A nanobody against 5-formyltetrahydrofolate cyclo-ligase

We start with a 120-residue nanobody that sits with all three CDR loops against a largely helical face of its target, 5-formyltetrahydrofolate cyclo-ligase from Methanomicrobiales. Every structure and binding effect here is computed rather than measured, and may be mistaken.

Target sequence: MHMLREEKNKLRDIMRERRNSLTPEEKRIKSEQICKNTFAIIKPGETVMGFVSKEAEVNTRPFLEMLLAAGNPLVVPIIVKEDHSLRLSYLKDLNHLVPSTFNVPEPIGHEIPVPDGAVDVVILPMLAFDKYGSRLGYGSGYYDRFLDKNPGIKTVAMAFACQEAEKVPTEEFDVPVDYVITENGIAFQKK

Starting nanobody, numbered sequentially along the chain: EVQLAESGGGLVEPGGSLRLSCAASGRVVIIADFGWGRQAPGKQRELVATISFFGRTDYVDSVKGRFTISRDNAKNTVYLQMNSLKPEDTAVYYCNAGVSALYDIYKESWGQGTQVTVSS

Structure prediction before any mutation:
């Protein structure tokens, strides 16, 4: 609906401002703690799809490094703009990442195919969450389409604590994430 | 749980050097902050150097400039390079691992220790 989209966009603007009010040092310290907290819920051997963050987001690179050091298979998305989908690649070396679509680092030239059903856990980018586990993304729908195509994957949202909203506007078919992790710990865990 | 095993202690003359190693095992060591503590005879154990997963280090003043802590995340190994050793550095040196994740619960583990003796 037009009103729901407007509510979501207003919330996105609020949360961008809250997130952007963090200093670089605050973002670094909080991101490091978020990465530690998230790694603590990852089981040995799980294949984890992580995103490579931009400077305004929770810095996910420490988490990607933790996965590689622990021997968990790491998968990253490659944006397919033509059909608004995500193609997957294993990532063995963070130095293979180069800026690509939407200035997102991707392993162009070093892609390693990922079999269907290989991903156990997906880390979701987000702008807002609430205490019910609802997530508000950037509005492009890439991850929502990916999750629709891949039901049953454990979903984990990484967020700064300041990105908590009283209530995220939701649609009828929206499903809460399994976890929301902040620098303060587990902000939400689906039962 | 974290398992810690130290090595590299021994007898050295004043001004000499030693390198201590700590092999760490257990999945949680990935997110651990490591440190080296020491306990001299009749004294309480004290942390003298710490290092985070991200390589951020801190030292007590008495060892700053002489000791260097480092870690190899791929091998889960922590090192303490001790240079310009003094008799007052004589102690049992212990590897330390601390984990603070989820609900900010801090858990700390210590190794069994390795003796460092500095005397002529």
């Amino acid at each position: 609906m037009h009103m729901l989209r407007e509510e979501k966009n207003k919330l996105r603007d609020i949360m961008r401002e809250r997130r952007n009010s963090l200093t670089p040092e605050e973002k670094r310290i909080k991101s490091e703690q978020i990465c530690k907290n998230t790694f603590a819920i990852i089981k040995p051997g799980e294949t984890v799809m992580g995103f490579v963050s931009k400077e305004a987001e929770v810095n996910t690179r420490p988490f990607l490094e933790m996965l590689l050091a622990a021997g968990n298979p790491l998968v990253v998305p490659i944006i397919v703009k033509e059909d608004h989908s995500l193609r997957l690649s294993y990532l063995k070396d963070l130095n293979h990442l180069v800026p690509s679509t939407f200035n997102v680092p991707e392993p162009i030239g070093h892609e390693i195919p990922v079999p269907d059903g290989a991903v156990d856990v997906v880390i979701l980018p987000m702008l807002a969450f609430d205490k019910y586990g609802s997530r508000l993304g950037y509005g492009s729908g890439y991850y929502d389409r990916f999750l629709d195509k891949n039901p049953g994957i454990k979903t984990v949202a990484m967020a700064f604590a300041c990105q908590e909203a009283e209530k995220v506007p939701t649609e009828e078919f929206d499903v809460p994430v399994d976890y929301v992790i902040t620098e303060n710990g587990i902000a939400f865990q689906k039962k | 749980e974290v398992q810690l095993a130290e090595s590299g202690g021994g007898l050295v003359e004043p001004g000499g050097s030693l390198r201590l190693s700590c092999a760490a095992s257990g999945r949680v060591v990935i997110i651990a902050d490591f440190g080296w503590g020491r306990q001299a005879p009749g004294k309480q154990r004290e942390l003298v150097a710490t290092i985070s997963f991200f390589g951020r280090t801190d030292y007590v003043d008495s060892v700053k400039g002489r000791f260097t802590i480092s870690r190899d995340n791929a091998k889960n190994t922590v090192y303490l390079q001790m240079n310009s050793l003094k008799p007052e550095d004589t102690a049992v040196y212990y590897c330390n691992a601390g984990v603070s994740a989820l609900y900010d619960i801090y858990k700390e583990s210590w190794g069994q220790g390795t003796q460092v003796t500095v005397s002529s």

In CDR1, I30 and I31 cover a hydrophobic patch around the target's F39 and M66. Beside them, R27 hydrogen-bonds to the target's N72 and I42 backbone, and D33 forms a salt bridge with its K36. From CDR2, F53 rests on the target's E65 and M66, and F54 on E32 and P62, while R56 pairs with E32 despite the like charge of the target's R28 nearby. From CDR3, L102 lies against the target's N37, A40, I41 and I186, and the backbones of S100 and L102 hydrogen-bond to Q33 and N37, respectively.

Mutant 1. I30Y+I31V, in CDR1, is expected to reduce affinity sharply relative to the start. Both isoleucines lay on the target's F39 and M66; now one position is bulkier, the other smaller, and the model cannot place the nanobody reliably. The pair may fit the patch poorly in this setting, but we cannot separate their effects.

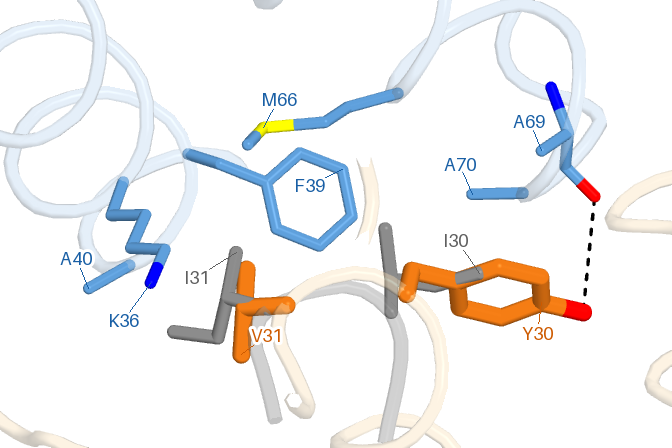
I30Y+I31V near the target's K36, F39 and M66, with old side chains gray, new ones orange and target residues blue. Here and below, any dashes link polar atoms that lie close in one sampled model; a bond that most other predictions lack is treated as absent in the text.

Mutant 2. R27H+A101I+Y103G outperforms the start in silico and becomes the best design so far. In CDR1, H27 keeps the arginine's contacts with the target's F39, P44 and I42 backbone, but loses the hydrogen bond to N72. In CDR3, A101 only grazed the target, whereas I101 lies against K36 and A40, and G103 gives up the tyrosine's contact with I186. Extra nonpolar burial at 101 is a plausible benefit, though no replacement is tested alone.

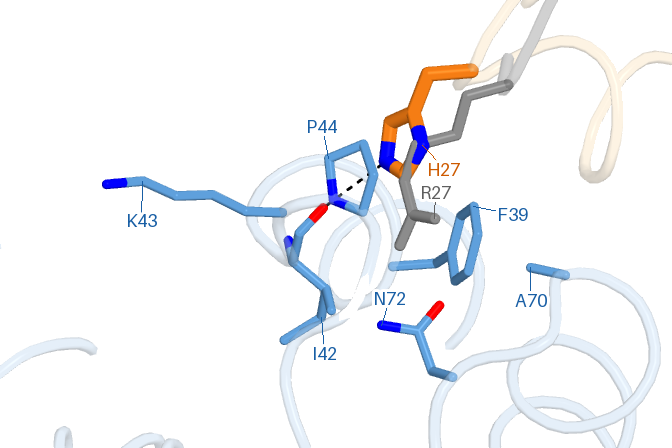
R27H beside the target's F39, I42, P44 and N72.

Mutant 3. I31V+F53P scores above mutant 2, and both replacements are carried forward. V31 touches the same target residues as the isoleucine: K36, F39 and M66. In CDR2, P53 gives up the phenylalanine's contacts with E65 and M66 and only brushes K36. The binder's H27 also leaves F39, and its D33 loses the salt bridge. These losses do not explain a gain, but the neighboring F54 now reaches the target's K36 and M66 as well, so the loops may be seated better.

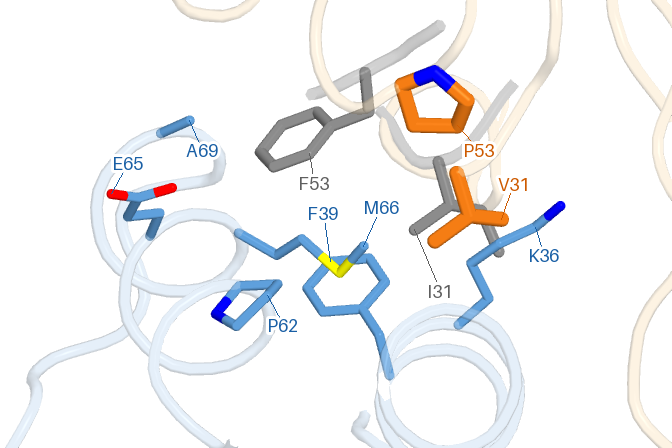
I31V+F53P with the target's K36, F39, E65 and M66.

Mutant 4. I30Y+D33E, both in CDR1, is predicted to be strongly deleterious. Y30 keeps the target's F39 and A69 and trades M66 for A70, while the binder's H27 returns to F39. D33 was only just touching the target's K36, and the longer E33 makes no lasting contact. Such modest shifts do not account for so large a drop.

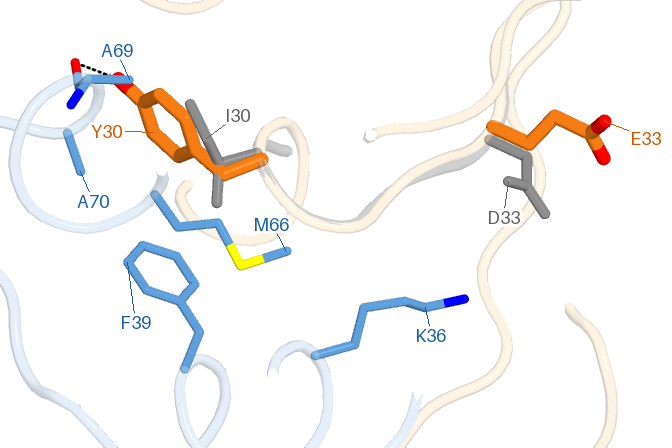
I30Y+D33E near the target's K36, F39, A69 and A70.

Mutant 5. F54S, in CDR2, scores far below the best design so far. The phenylalanine spanned the target's E32, K36, P62 and M66, and with serine no dependable binding mode emerges. A small polar side chain presumably cannot cover the proline, the methionine and the aliphatic stems of the charged residues.

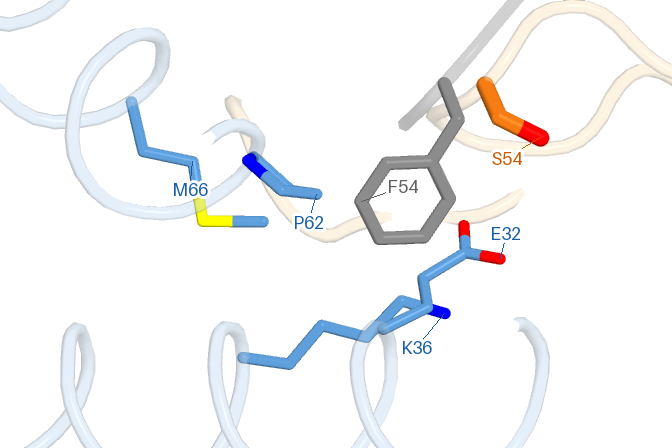
F54S facing the target's E32, K36, P62 and M66.

Mutant 6. I30V+D33E underperforms mutant 3 in silico by a wide margin. V30 stays on the target's F39 and M66 and swaps A69 for A70, while E33 again finds no steady partner. Sharing D33E with mutant 4 makes that replacement a suspect, although position 30 changes both times.

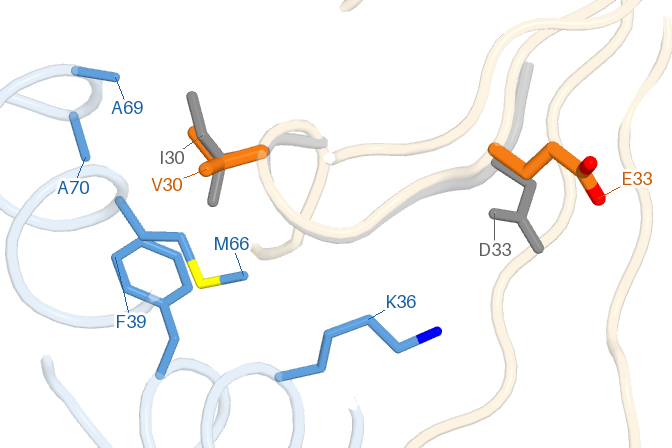
I30V+D33E with the target's K36, F39, M66 and A70.

Mutant 7. P53D, in CDR2, is expected to reduce affinity greatly. The proline made only glancing contact with the target's K36. An aspartate might seem a natural partner for that lysine, yet the nanobody's placement becomes uncertain. Perhaps a charge is costly to bury so near the target's M66, where phenylalanine and proline are both accommodated.

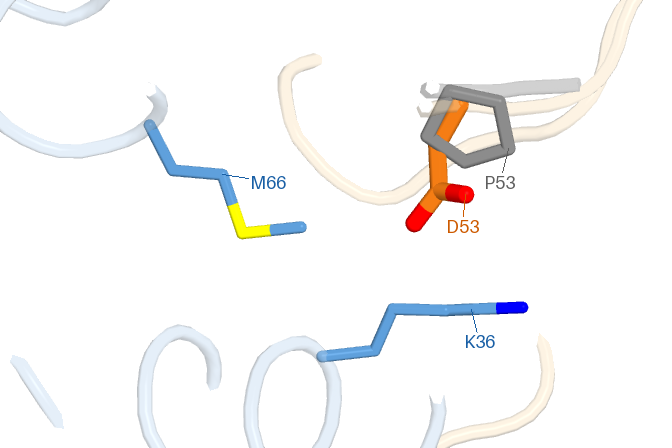
P53D, laid onto the earlier design's pose, near the target's K36 and M66.

Mutant 8. L102I, in CDR3, is predicted to be highly deleterious. The leucine fitted among the target's N37, A40, I41 and I186, and its isomer yields no trustworthy complex. Isoleucine is just as hydrophobic but branches closer to the backbone, so this site probably selects for shape.

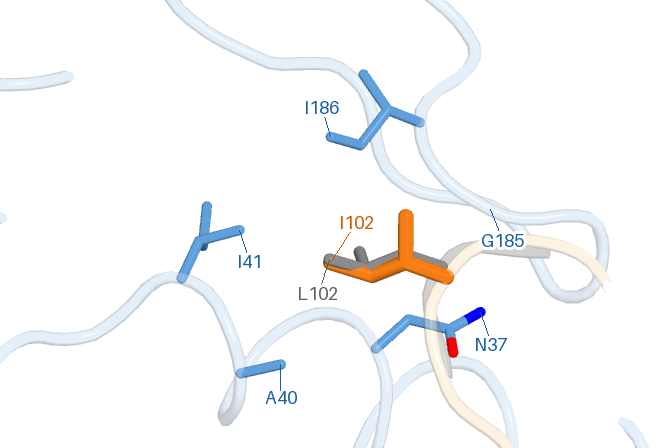
L102I among the target's N37, A40, I41 and I186.

Mutant 9. V29A, in CDR1, is expected to enhance affinity, and this becomes the best design so far. Neither valine nor alanine makes a steady contact with the target, so any effect is likely indirect. A smaller side chain may help the loop present its neighbors at 30 and 31.

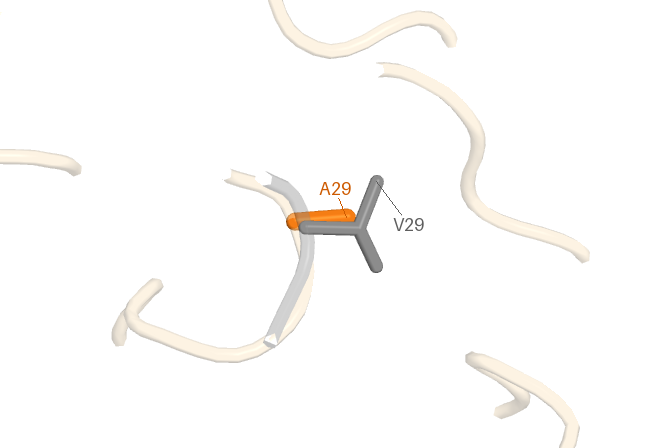
V29A, with no target residue close enough to be drawn.

Mutant 10. H27D+I30L+L102V scores far below mutant 9. It alters the histidine bonded to the target's I42 backbone, the isoleucine on the F39 patch and the leucine beside I41, and leaves no reliable pose to inspect. Valine at 102 branches early, like the isoleucine in mutant 8, but either CDR1 replacement could also contribute.

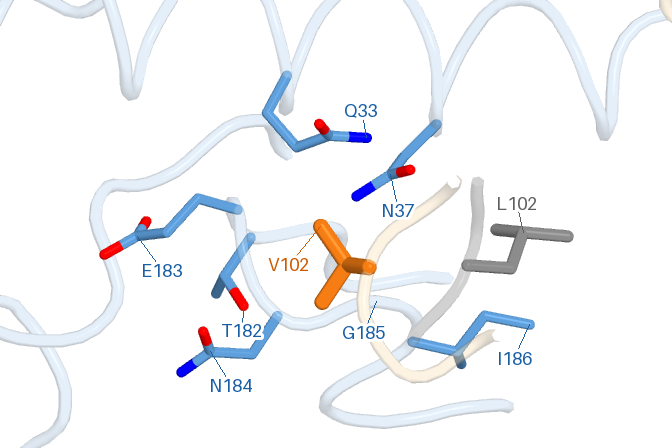
L102V, laid onto the earlier design's pose, near the target's N37, G185 and I186.

Mutant 11. F54V, in CDR2, underperforms the best design so far in silico. Valine still touches the target's E32 and P62 but no longer reaches K36 or M66. The penalty is milder than with serine, which suggests that nonpolar character does part of the job and the ring's reach does the rest.

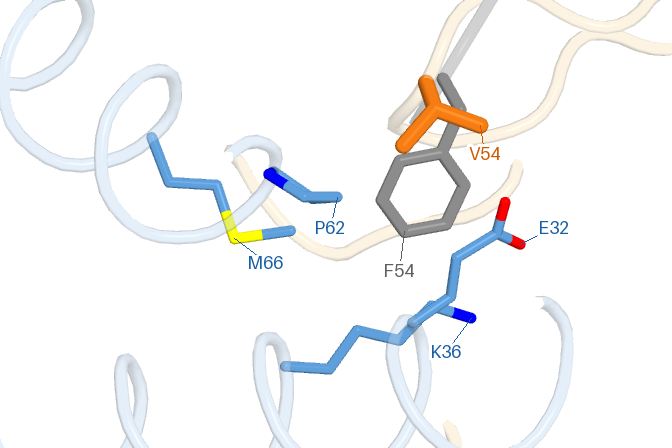
F54V facing the target's E32, K36, P62 and M66.

Mutant 12. For I30P+L102I, the prediction is strongly deleterious. In CDR1, P30 loses the target's F39. In CDR3, I102 trades I41 for G185 and loses the backbone hydrogen bond to N37. Its neighbors let go as well: S100 of the target's Q33, and I101 of K36 and A40. This looks like a displaced CDR3, consistent with mutant 8, though the proline may share the blame.

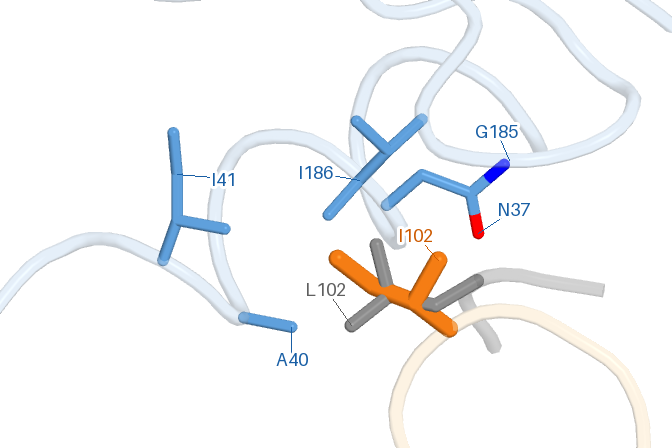
L102I beside the target's N37, A40, I41, G185 and I186.

Mutant 13. F54Y+L102V is expected to reduce affinity severely. It adds a hydroxyl to the CDR2 ring lying on the target's P62 and M66, and shortens the CDR3 side chain that reached I41. The model finds no convincing arrangement. Given the sensitivity of position 102, we cannot judge the tyrosine separately.

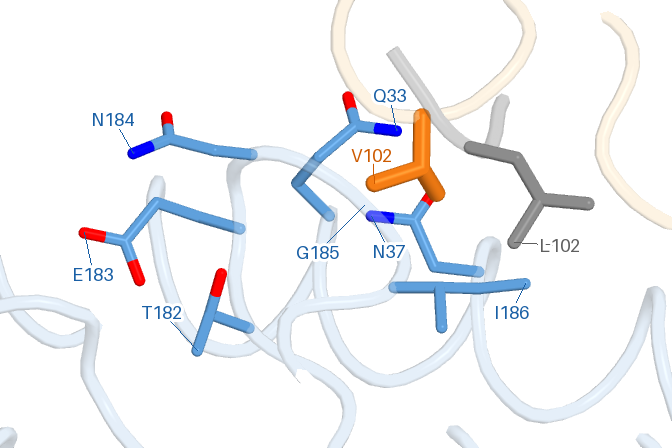
L102V, laid onto the earlier design's pose, with the target's Q33, N37 and I186.

Mutant 14. V28T+S100L falls far short of mutant 9 in silico. V28, in CDR1, had no regular target partner, while S100, in CDR3, bonded to the target's Q33 through its backbone. The mutant's position on the target is unresolved. Leucine could crowd that close approach, but an indirect effect of T28 is also possible.

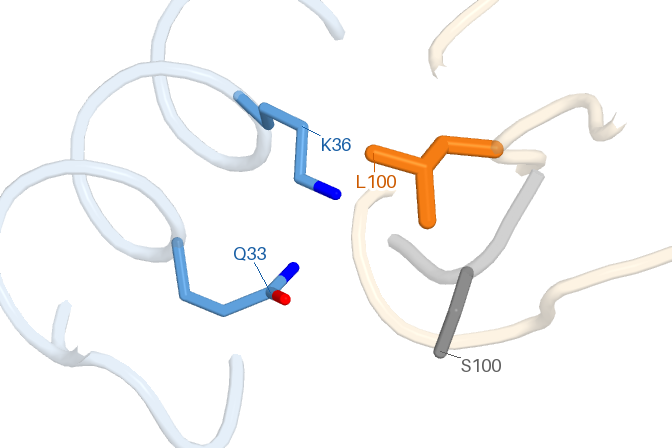
S100L, laid onto the earlier design's pose, near the target's Q33 and K36.

Mutant 15. V28I+V31P+F54Y scores far below the best design so far. V31 and F54 both rested on the target's K36 and M66, with V28 off the interface, and now no credible complex is predicted. Proline may distort CDR1, or the tyrosine's hydroxyl may be hard to accommodate; the combination does not tell us which.

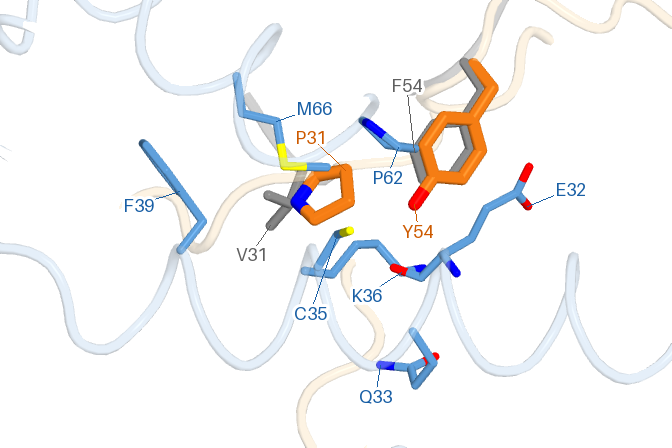
V31P+F54Y, laid onto the earlier design's pose, near the target's E32, K36, F39, P62 and M66.

Mutant 16. V31F+P53I+R56S is predicted to be very deleterious. It enlarges two side chains near the target's K36 and removes the CDR2 arginine, taking away both the salt bridge to E32 and the like charge near R28. The docking is too uncertain to interpret, so crowding and the lost charge pair both remain possible causes.

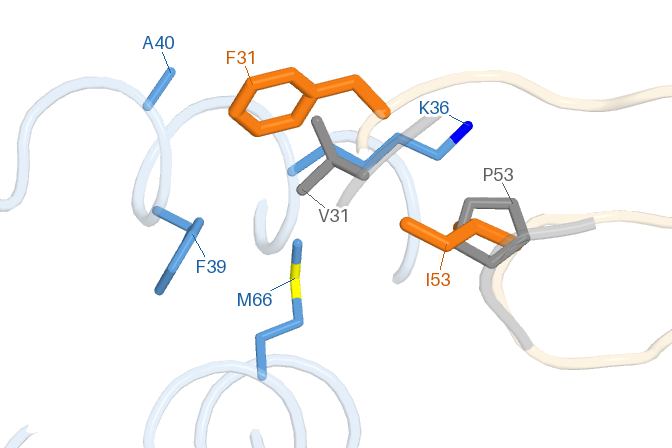
V31F+P53I near the target's K36, F39 and M66.

Mutant 17. I30Y, in CDR1, outperforms mutant 9 in silico and is kept. The tyrosine gives up the target's M66 but lies against F39, A69 and A70, where small alanines plausibly leave room for a ring. The binder's H27 gains a hydrogen bond to the F39 backbone, and P53 settles against K36. The same replacement appears in mutants 1 and 4, so their poor outcomes probably reflect the accompanying replacements or the surrounding sequence.

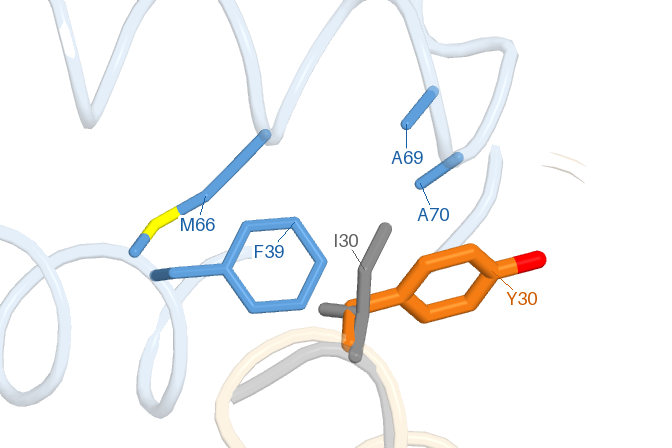
I30Y against the target's F39, M66, A69 and A70.

Mutant 17 is the best design overall. It carries R27H+V29A+I30Y+I31V+F53P+A101I+Y103G, scores far above the start and has a confidently predicted interface.

Final nanobody: EVQLAESGGGLVEPGGSLRLSCAASGHVAYVADFGWGRQAPGKQRELVATISPFGRTDYVDSVKGRFTISRDNAKNTVYLQMNSLKPEDTAVYYCNAGVSILGDIYKESWGQGTQVTVSS

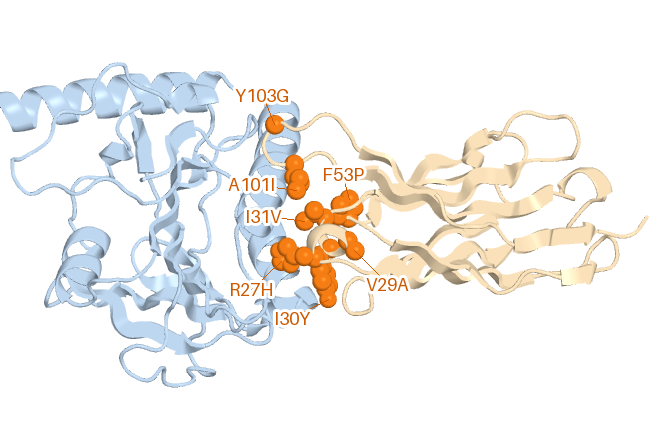
The final complex, with the target pale blue, the binder pale orange and side chains that differ from the start as orange spheres.

So what does this target want? The predictions favor well-fitted nonpolar cover for its helical face. The clearest preferences are for phenylalanine at binder position 54, spanning the target's E32, K36, P62 and M66, and leucine at 102, among N37, A40, I41 and I186. Around the target's F39, they favor tyrosine at 30 and a compact valine at 31, in a loop with alanine at 29. H27, P53, I101 and G103 belong to the favored design too, although, like V31, they arrive only in combination. The polar contacts it retains are H27 to the target's backbone, R56 to E32, and the CDR3 backbone to Q33 and N37.

The predictions argue against shrinking position 54, especially to a polar residue, against early branching at 102, and against aspartate at 53. Glutamate at 33 and a bulky residue at 100 are suspect on weaker evidence. Finally, as position 30 shows, a replacement that fares badly in one combination can be favored in another setting.